# Side-chain replacements in a nanobody against a Microvirga DUF465 protein

The target was a DUF465 domain-containing protein from Microvirga, possibly a single domain of it: MPISKDVLPRTNCSRAPDEGMITEKDLKILWVSRTLTNIDFEYGKEVLNLERSNIEPEQKNDLKQQLLLNYRKQRAAYQALIESLRR

The starting binder was a 125-residue nanobody: EVQLVESGGGVVQPGGSLRLSCAASGFTFLSYSMSWVRQAPGKGPEWVSSIAQFGGRTLYADSVKGRFTISRDNSKNTLYLQMNSLRPEDTALYYCARDFLLFFLALLGGGFEHSSQGTLVTVSS

Structure prediction before any mutation:
């Protein structure tokens, strides 16, 4: 009974020494990592826009805290998922 | 173990250019966005630039936009910072980091955890 990917070992170009096996788990990790990066870059842009604004320093600090809380909330589920996938 | 090794710093005159490199090992480089951070004497850490996993998105601090270019070569596990039109205020210790862009910015000078010593850039006449 074949024990590899349902067929003979050469169903794709996996098993190359330098590229290794790209698993479904590896693809999920990449997807979640890129999603986290998109969230990070969107909030980076928002922080930069806030820094450039004419808003008073005290209110600017309050808005930065609101951005941080929202960023943490948006990120939390994806962070938990990638930690689970890397276990 | 995660290792990030910066190089390419040195002493240069105002208006000059330098190219910094960050060699990465011990983790899957392609899976991470990367950032450059600098720290000038007597100042807190300052975010400089970030780049997404495949180079399609970049962000720059206003102080360096138009003068610095971040790039990466995923086949060499290396991050780069091309610095042109250097100014005395660019003098700092430069180091690279994984995925800490927004956390660092949101903390506004909070601690920046890194496993490297950085590379020193001195811009003086």
């Amino acid at each position: 009974m074949p024990i590899s990917k349902d067929v003979l070992p050469r169903t794709n170009c996996s098993r190359a020494p330098d590229e290794g096996m790209i698993t479904e788990k590896d693809l999920k990790i990449l997807w979640v990592s890129r999603t986290l990066t998109n969230i990070d870059f969107e909030y980076g842009k928002e922080v930069l826009n806030l820094e450039r604004s004419n808003i008073e320093p005290e209110q600017k600090n309050d808005l930065k805290q609101q951005l941080l809380l929202n960023y943490r909330k948006q990120r939390a589920a994806y962070q938990a998922l990638i930690e689970s996938l890397r276990r | 173990e995660v290792q990030l090794v910066e190089s390419g710093g040195g002493v240069v005159q105002p208006g000059g250019s330098l190219r910094l490199s960050c060699a990465a090992s011990g983790f899957t480089f392609l899976s991470y966005s990367m950032s450059w951070v600098r720290q000038a004497p007597g100042k807190g850490p300052e975010w400089v630039s970030s780049i997404a996993q495949f180079g399609g998105r970049t962000l720059y601090a206003d102080s360096v936009k138009g003068r610095f270019t971040i790039s990466r070569d995923n086949s060499k596990n290396t991050l780069y910072l091309q610095m042109n039109s250097l100014r005395p205020e660019d003098t700092a210790l430069y180091y690279c980091a994984r995925d800490f862009l927004l956390f660092f910015l949101a903390l506004l000078g909070g601690g920046f955890e890194h496993s490297s010593q950085g590379t020193l850039v001195t811009v003086s006449s």

The site was helical. It included target L30, S33, R34 and T37, then a stretch mixing hydrophobic F41, Y43 and L48 with charged D40, E42 and K45. Target L68, Y71 and R86 lay further along the chain.

All structures and binding effects were estimated by modeling, and none was tested experimentally. Numbering is sequential along each chain and follows no antibody scheme. Residues belong to the binder unless marked as the target's. Each design was made from, and compared with, the running best.

## S33T/G56D

S33 rested against target T37, while G56 had no stable contact. The design was a better predicted binder and became the running best. T33 hydrogen-bonded to target T37 and packed against target F41, and D56 formed a salt bridge with target R34. The added methyl group, the charge pairing or both may have helped.

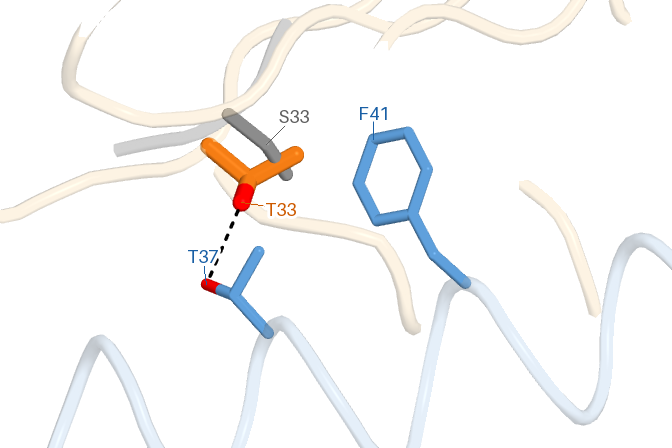
S33T beside target T37 and F41, with the old side chain gray, the new one orange and target residues blue. Each close-up shows one of several predicted models, with close polar atoms joined by dashes; some don't hold up in repeat predictions, and the text doesn't count them.

## L59N

L59 lay across target F41, G44 and K45. Its replacement was predicted to destabilize the complex greatly. Of these partners, N59 kept only target F41, suggesting that a short polar amide could not cover the patch as leucine did.

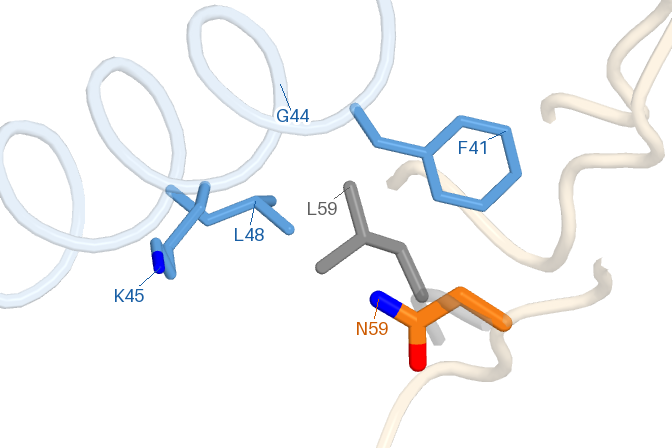
L59N with target F41, G44, K45 and L48.

## D56W

D56 had paired with target R34. With tryptophan there, the design ranked far worse. W56 packed against target R34 and T37, but the salt bridge disappeared, as did hydrogen bonds from Q53 to target S33 and R34. Bulk apparently could not compensate for these polar interactions.

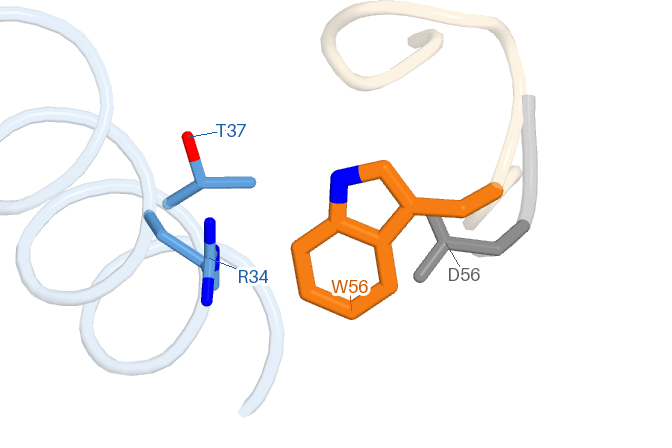
D56W with target R34 and T37.

## S31T

S31 hydrogen-bonded to target S33 and R86. Threonine was predicted to be beneficial and was carried forward. T31 preserved those bonds and added packing against target I29 and L30, so its extra methyl group probably supplied nonpolar contact without sacrificing the hydroxyl.

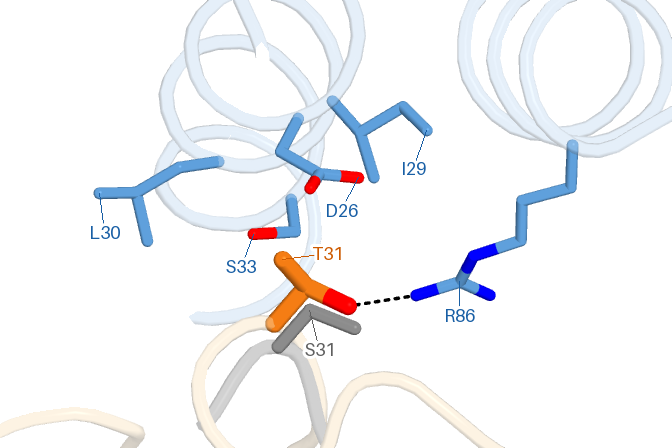
S31T with target I29, L30, S33 and R86.

## Y32N/Q53I

Y32 packed against and hydrogen-bonded to target R86, while Q53 bonded to target S33, R34 and T37. The pair was inferior by the score. N32 hardly reached target R86, and I53 offered packing without hydrogen bonds. T31 also lost contacts, leaving several possible causes.

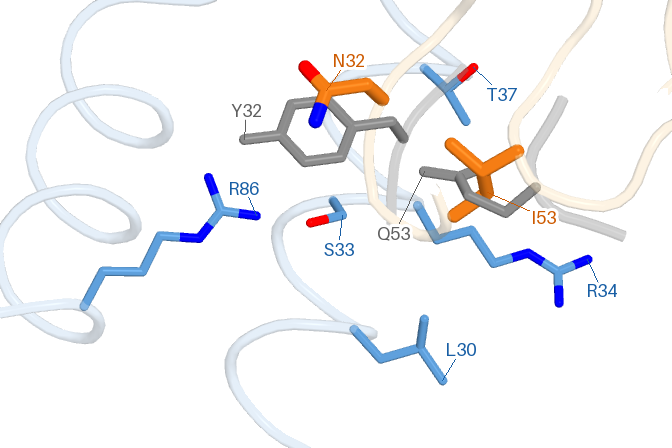
Y32N/Q53I with target S33, R34, T37 and R86.

## T31M/I51W/F54I/R57T

T31 and F54 both contacted target L30, I51 grazed target F41, and R57 formed a salt bridge with target E42. This design was a much poorer predicted binder. It could not be placed reliably on the target, so no contacts explained the decline.

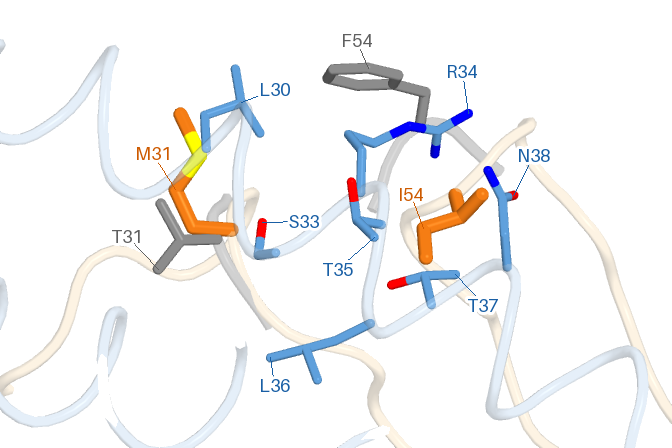
T31M/F54I laid onto the earlier pose, near target L30, S33, R34 and T37.

## S50G/L108M

S50 only brushed target F41, whereas L108 packed against target K64 and L68. Together the replacements were predicted to be deleterious. G50 remained marginal, M108 found no lasting partner, and F100 and F104 each lost some packing. Reduced nonpolar contact or glycine's flexibility may have been responsible.

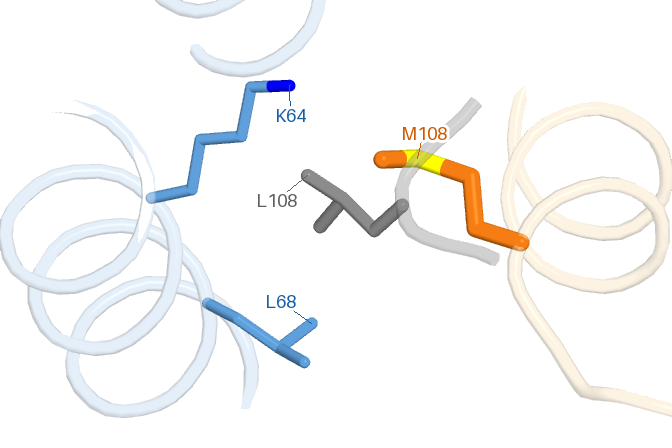
L108M with target K64 and L68.

## T33Q/F54Q/T58I/F104Y

T33 bonded to target T37, F54 contacted target L30 and R34, T58 skimmed target F41, and F104 met target Y43 and Y71. The combination ranked far worse. Its binding geometry was uncertain, and the loss could not be traced to one replacement.

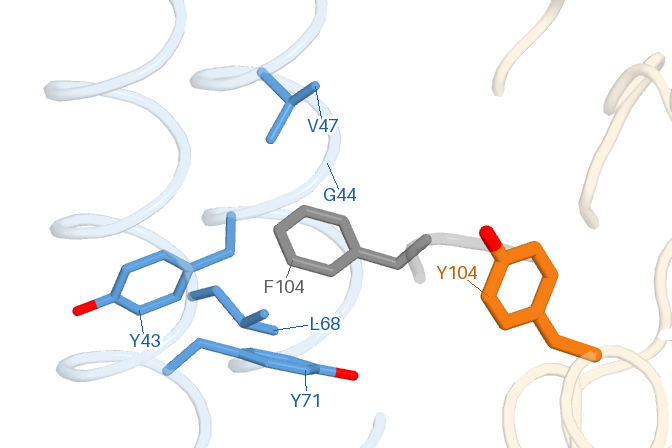
F104Y laid onto the earlier pose, near target Y43, V47 and Y71.

## F100K/L108W

F100 lay against target D40 and G44, and L108 against target K64 and L68. The changes were predicted to be strongly deleterious. Although lysine could in principle pair with target D40, no dependable arrangement emerged to support that idea.

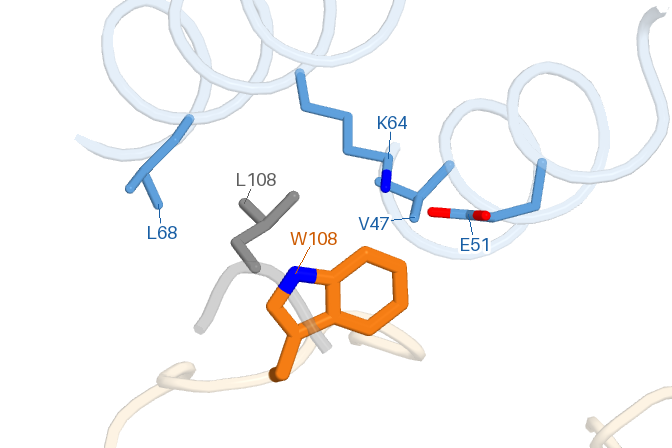
L108W laid onto the earlier pose, near target V47, E51, K64 and L68.

## T31Y/D56L

T31 contacted target I29, L30, S33 and R86, and D56 paired with target R34. By the score, this design was far inferior. Its placement was unresolved, so crowding by tyrosine and loss of the negative charge remained only possible explanations.

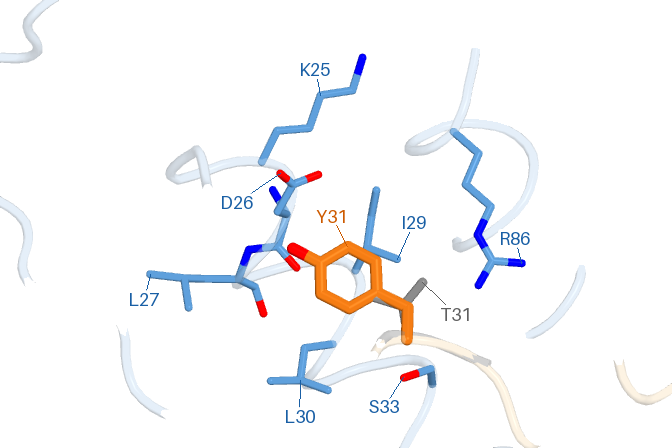
T31Y laid onto the earlier pose, near target I29, L30, S33 and R86.

## F54M

The F54 ring rested on target L30 and R34. Methionine gave a poorer predicted binder. M54 retained only target L30, suggesting that the flexible chain spanned the leucine and arginine less well than a flat phenyl ring.

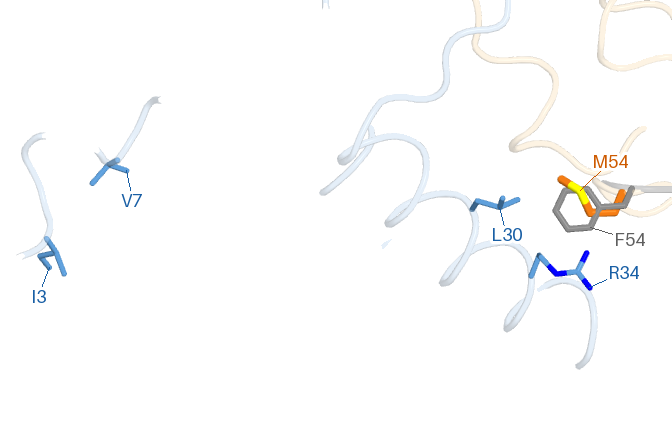
F54M with target I3, V7, L30 and R34.

## L59V

Valine replaced the leucine covering target F41, G44 and K45. The design ranked much worse. V59 reached only target F41, and T33, W47 and F100 each lost packing. Since asparagine had fared similarly, this position probably needed leucine's reach, and hydrophobicity alone was insufficient.

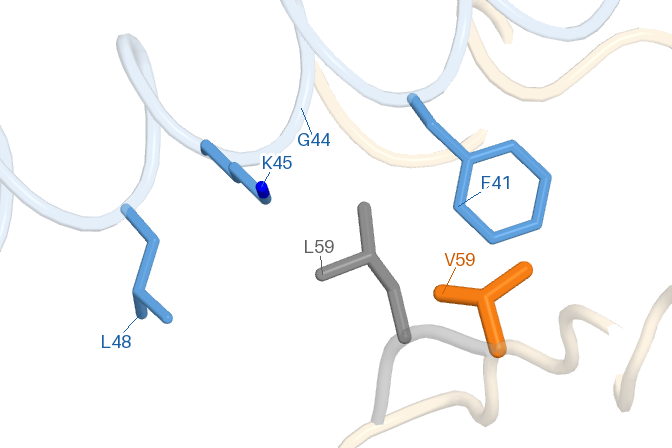
L59V with target F41, G44, K45 and L48.

## F54P/L101F

F54 touched target L30 and R34, while L101 had no consistent partner. Marked destabilization of the complex was predicted. P54 kept only target R34, and F101 remained unengaged. Proline may have distorted the loop as well as removing the aromatic surface, but its effect was not isolated.

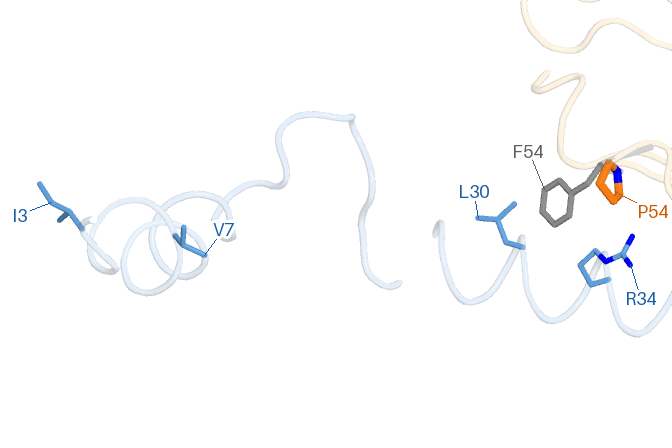
F54P with target I3, V7, L30 and R34.

## T28R/A52I/Q53Y/F54Y

T28 grazed target D26, A52 met target F41, and Q53 and F54 both contacted target L30 and R34. The result was a far poorer predicted binder. The nanobody shifted, with R28 pairing with target D26, I52 meeting target R34 and T37, and Y53 reaching target I22 and L30. Y54 had no stable contact. The enlarged loop residues may not have fitted the earlier position.

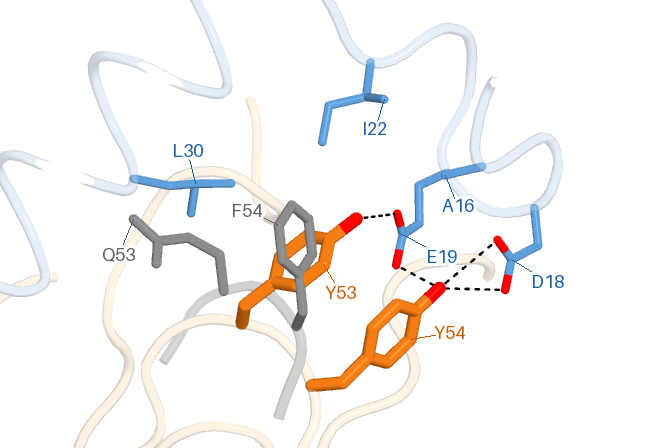
Q53Y/F54Y near target E19, I22 and L30, with the old binder laid onto the new pose.

## Y32R

Y32 engaged target R86 through packing and a hydrogen bond. Arginine was predicted to be roughly neutral and was not retained. R32 still packed against target R86 despite their like charges, while T31 lost hydrogen bonds. The contacts did not explain this tolerance.

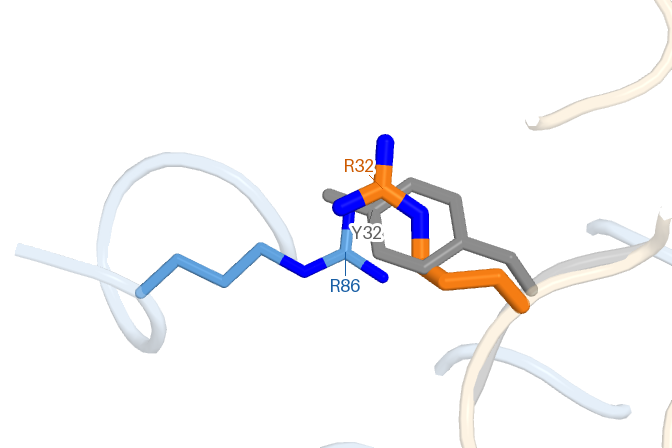
Y32R with target R86.

## T33L/R57L/F100N/L108W

T33 bonded to target T37, and R57 paired with target E42 while lying near the positive target K45. F100 contacted target D40 and G44, and L108 target K64 and L68. The design ranked about the same, leaving the running best unchanged. Both new leucines packed against target F41, N100 disengaged, and W108 met target R72. Fresh packing by L101 and L102 may have offset the losses.

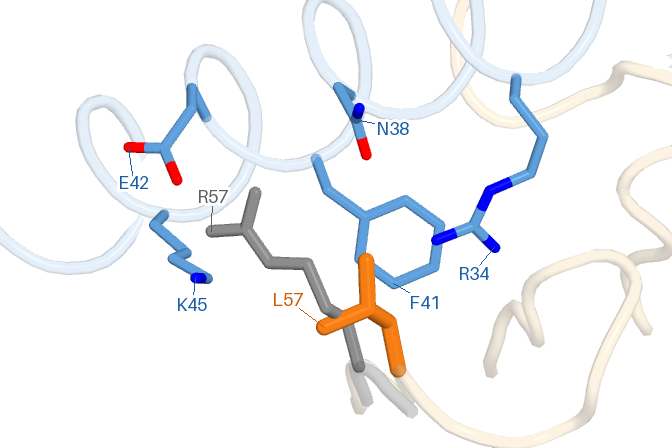
R57L with target F41, E42 and K45.

## T31S/T33S/A52S/A106P

T31 packed against target I29 and L30, T33 and A52 touched target F41, and A106 had no regular contact. This set was predicted to destabilize the complex substantially. No reliable binding geometry was obtained. Undoing the favorable S31T replacement plausibly contributed, although proline could also have altered its loop.

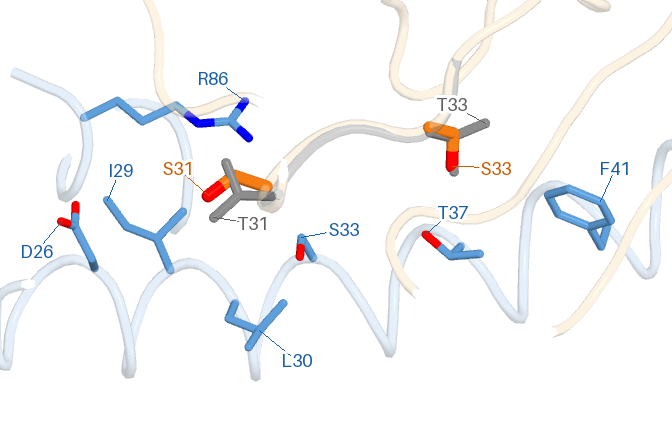
T31S/T33S laid onto the earlier pose, near target I29, L30, T37 and F41.

## L30D/T58V

Binder L30 made only glancing contact with target L30, as did T58 with target F41. The design was markedly inferior by the score. D30 formed a salt bridge with target R86, but the nanobody moved, and T31 and Q53 lost contacts. The new charge pair apparently did not repay that disruption.

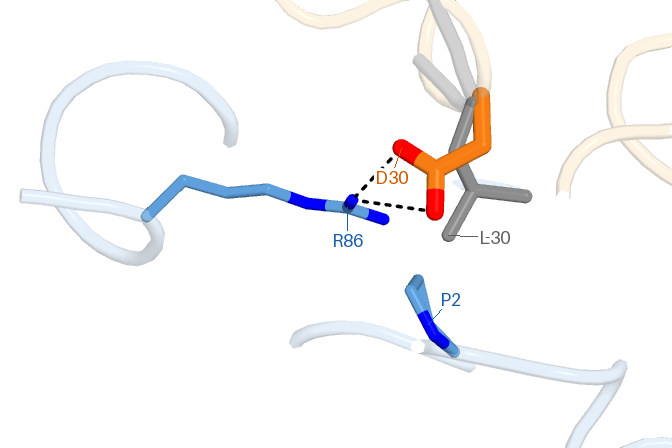
L30D near target P2 and R86, with the old binder laid onto the new pose.

## L30I/A52S/Q53N/F103A

Binder L30 brushed target L30, A52 packed against target F41, Q53 bonded to target S33, R34 and T37, and F103 lacked a stable partner. The combination was predicted to stabilize the complex and became the running best.

I30, S52 and A103 behaved much like their predecessors, while N53 only skimmed the target. T31 traded packing against target I29 and L30 for target S33, T33 gained a hydrogen bond to target D40, and L101 reached target L68. The benefit may have come from this redistribution of contacts, but no single replacement could be credited.

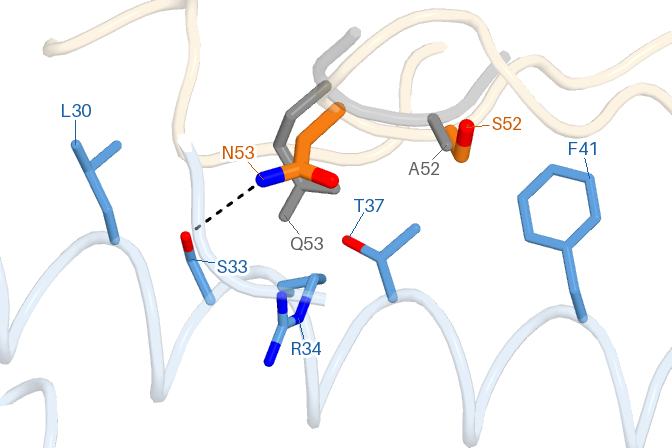
A52S/Q53N with target S33, R34, T37 and F41.

## The final design

The overall best carried L30I/S31T/S33T/A52S/Q53N/G56D/F103A and ranked far better than the start.

Its sequence was: EVQLVESGGGVVQPGGSLRLSCAASGFTFITYTMSWVRQAPGKGPEWVSSISNFGDRTLYADSVKGRFTISRDNSKNTLYLQMNSLRPEDTALYYCARDFLLAFLALLGGGFEHSSQGTLVTVSS

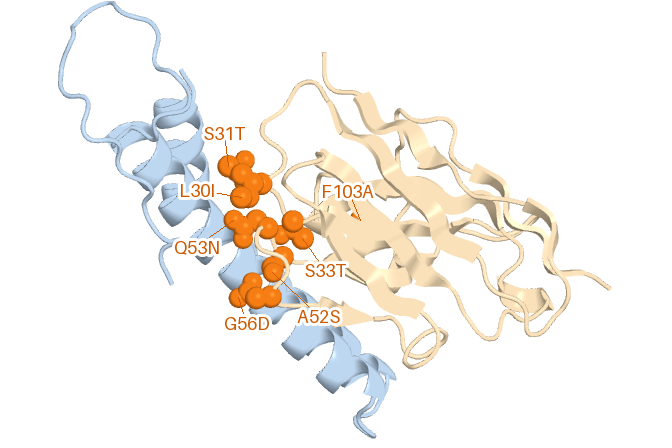
The final complex, with the target pale blue, the binder pale orange and side chains that differ from the start as orange spheres.

## What this target wants from a binder

The predictions favored close packing around target F41, supplied by T33, S52, R57 and L59. Leucine at position 59 was strongly preferred to shorter side chains, whether polar or nonpolar. Phenylalanine suited position 54, against target L30 and R34. Threonine combined packing with hydrogen bonding at positions 31 and 33, although only its benefit at 31 was isolated. Aspartate was much preferred to tryptophan at 56, but its salt bridge was not among the final contacts.

F100, L101 and F104 provided a further hydrophobic surface against target Y43, V47, L68 and Y71. W47 covered target L48, D62 paired with target R52, and Y32 engaged target R86. Position 32 tolerated arginine, and the polar interactions of Q53 and R57 were dispensable in particular combinations.

The predictions argued against shortening L59, removing the F54 ring, or adopting the bulky combinations tried at positions 31 and 51–56. They also disfavored designs that gained a salt bridge while shifting the binder away from its established contacts.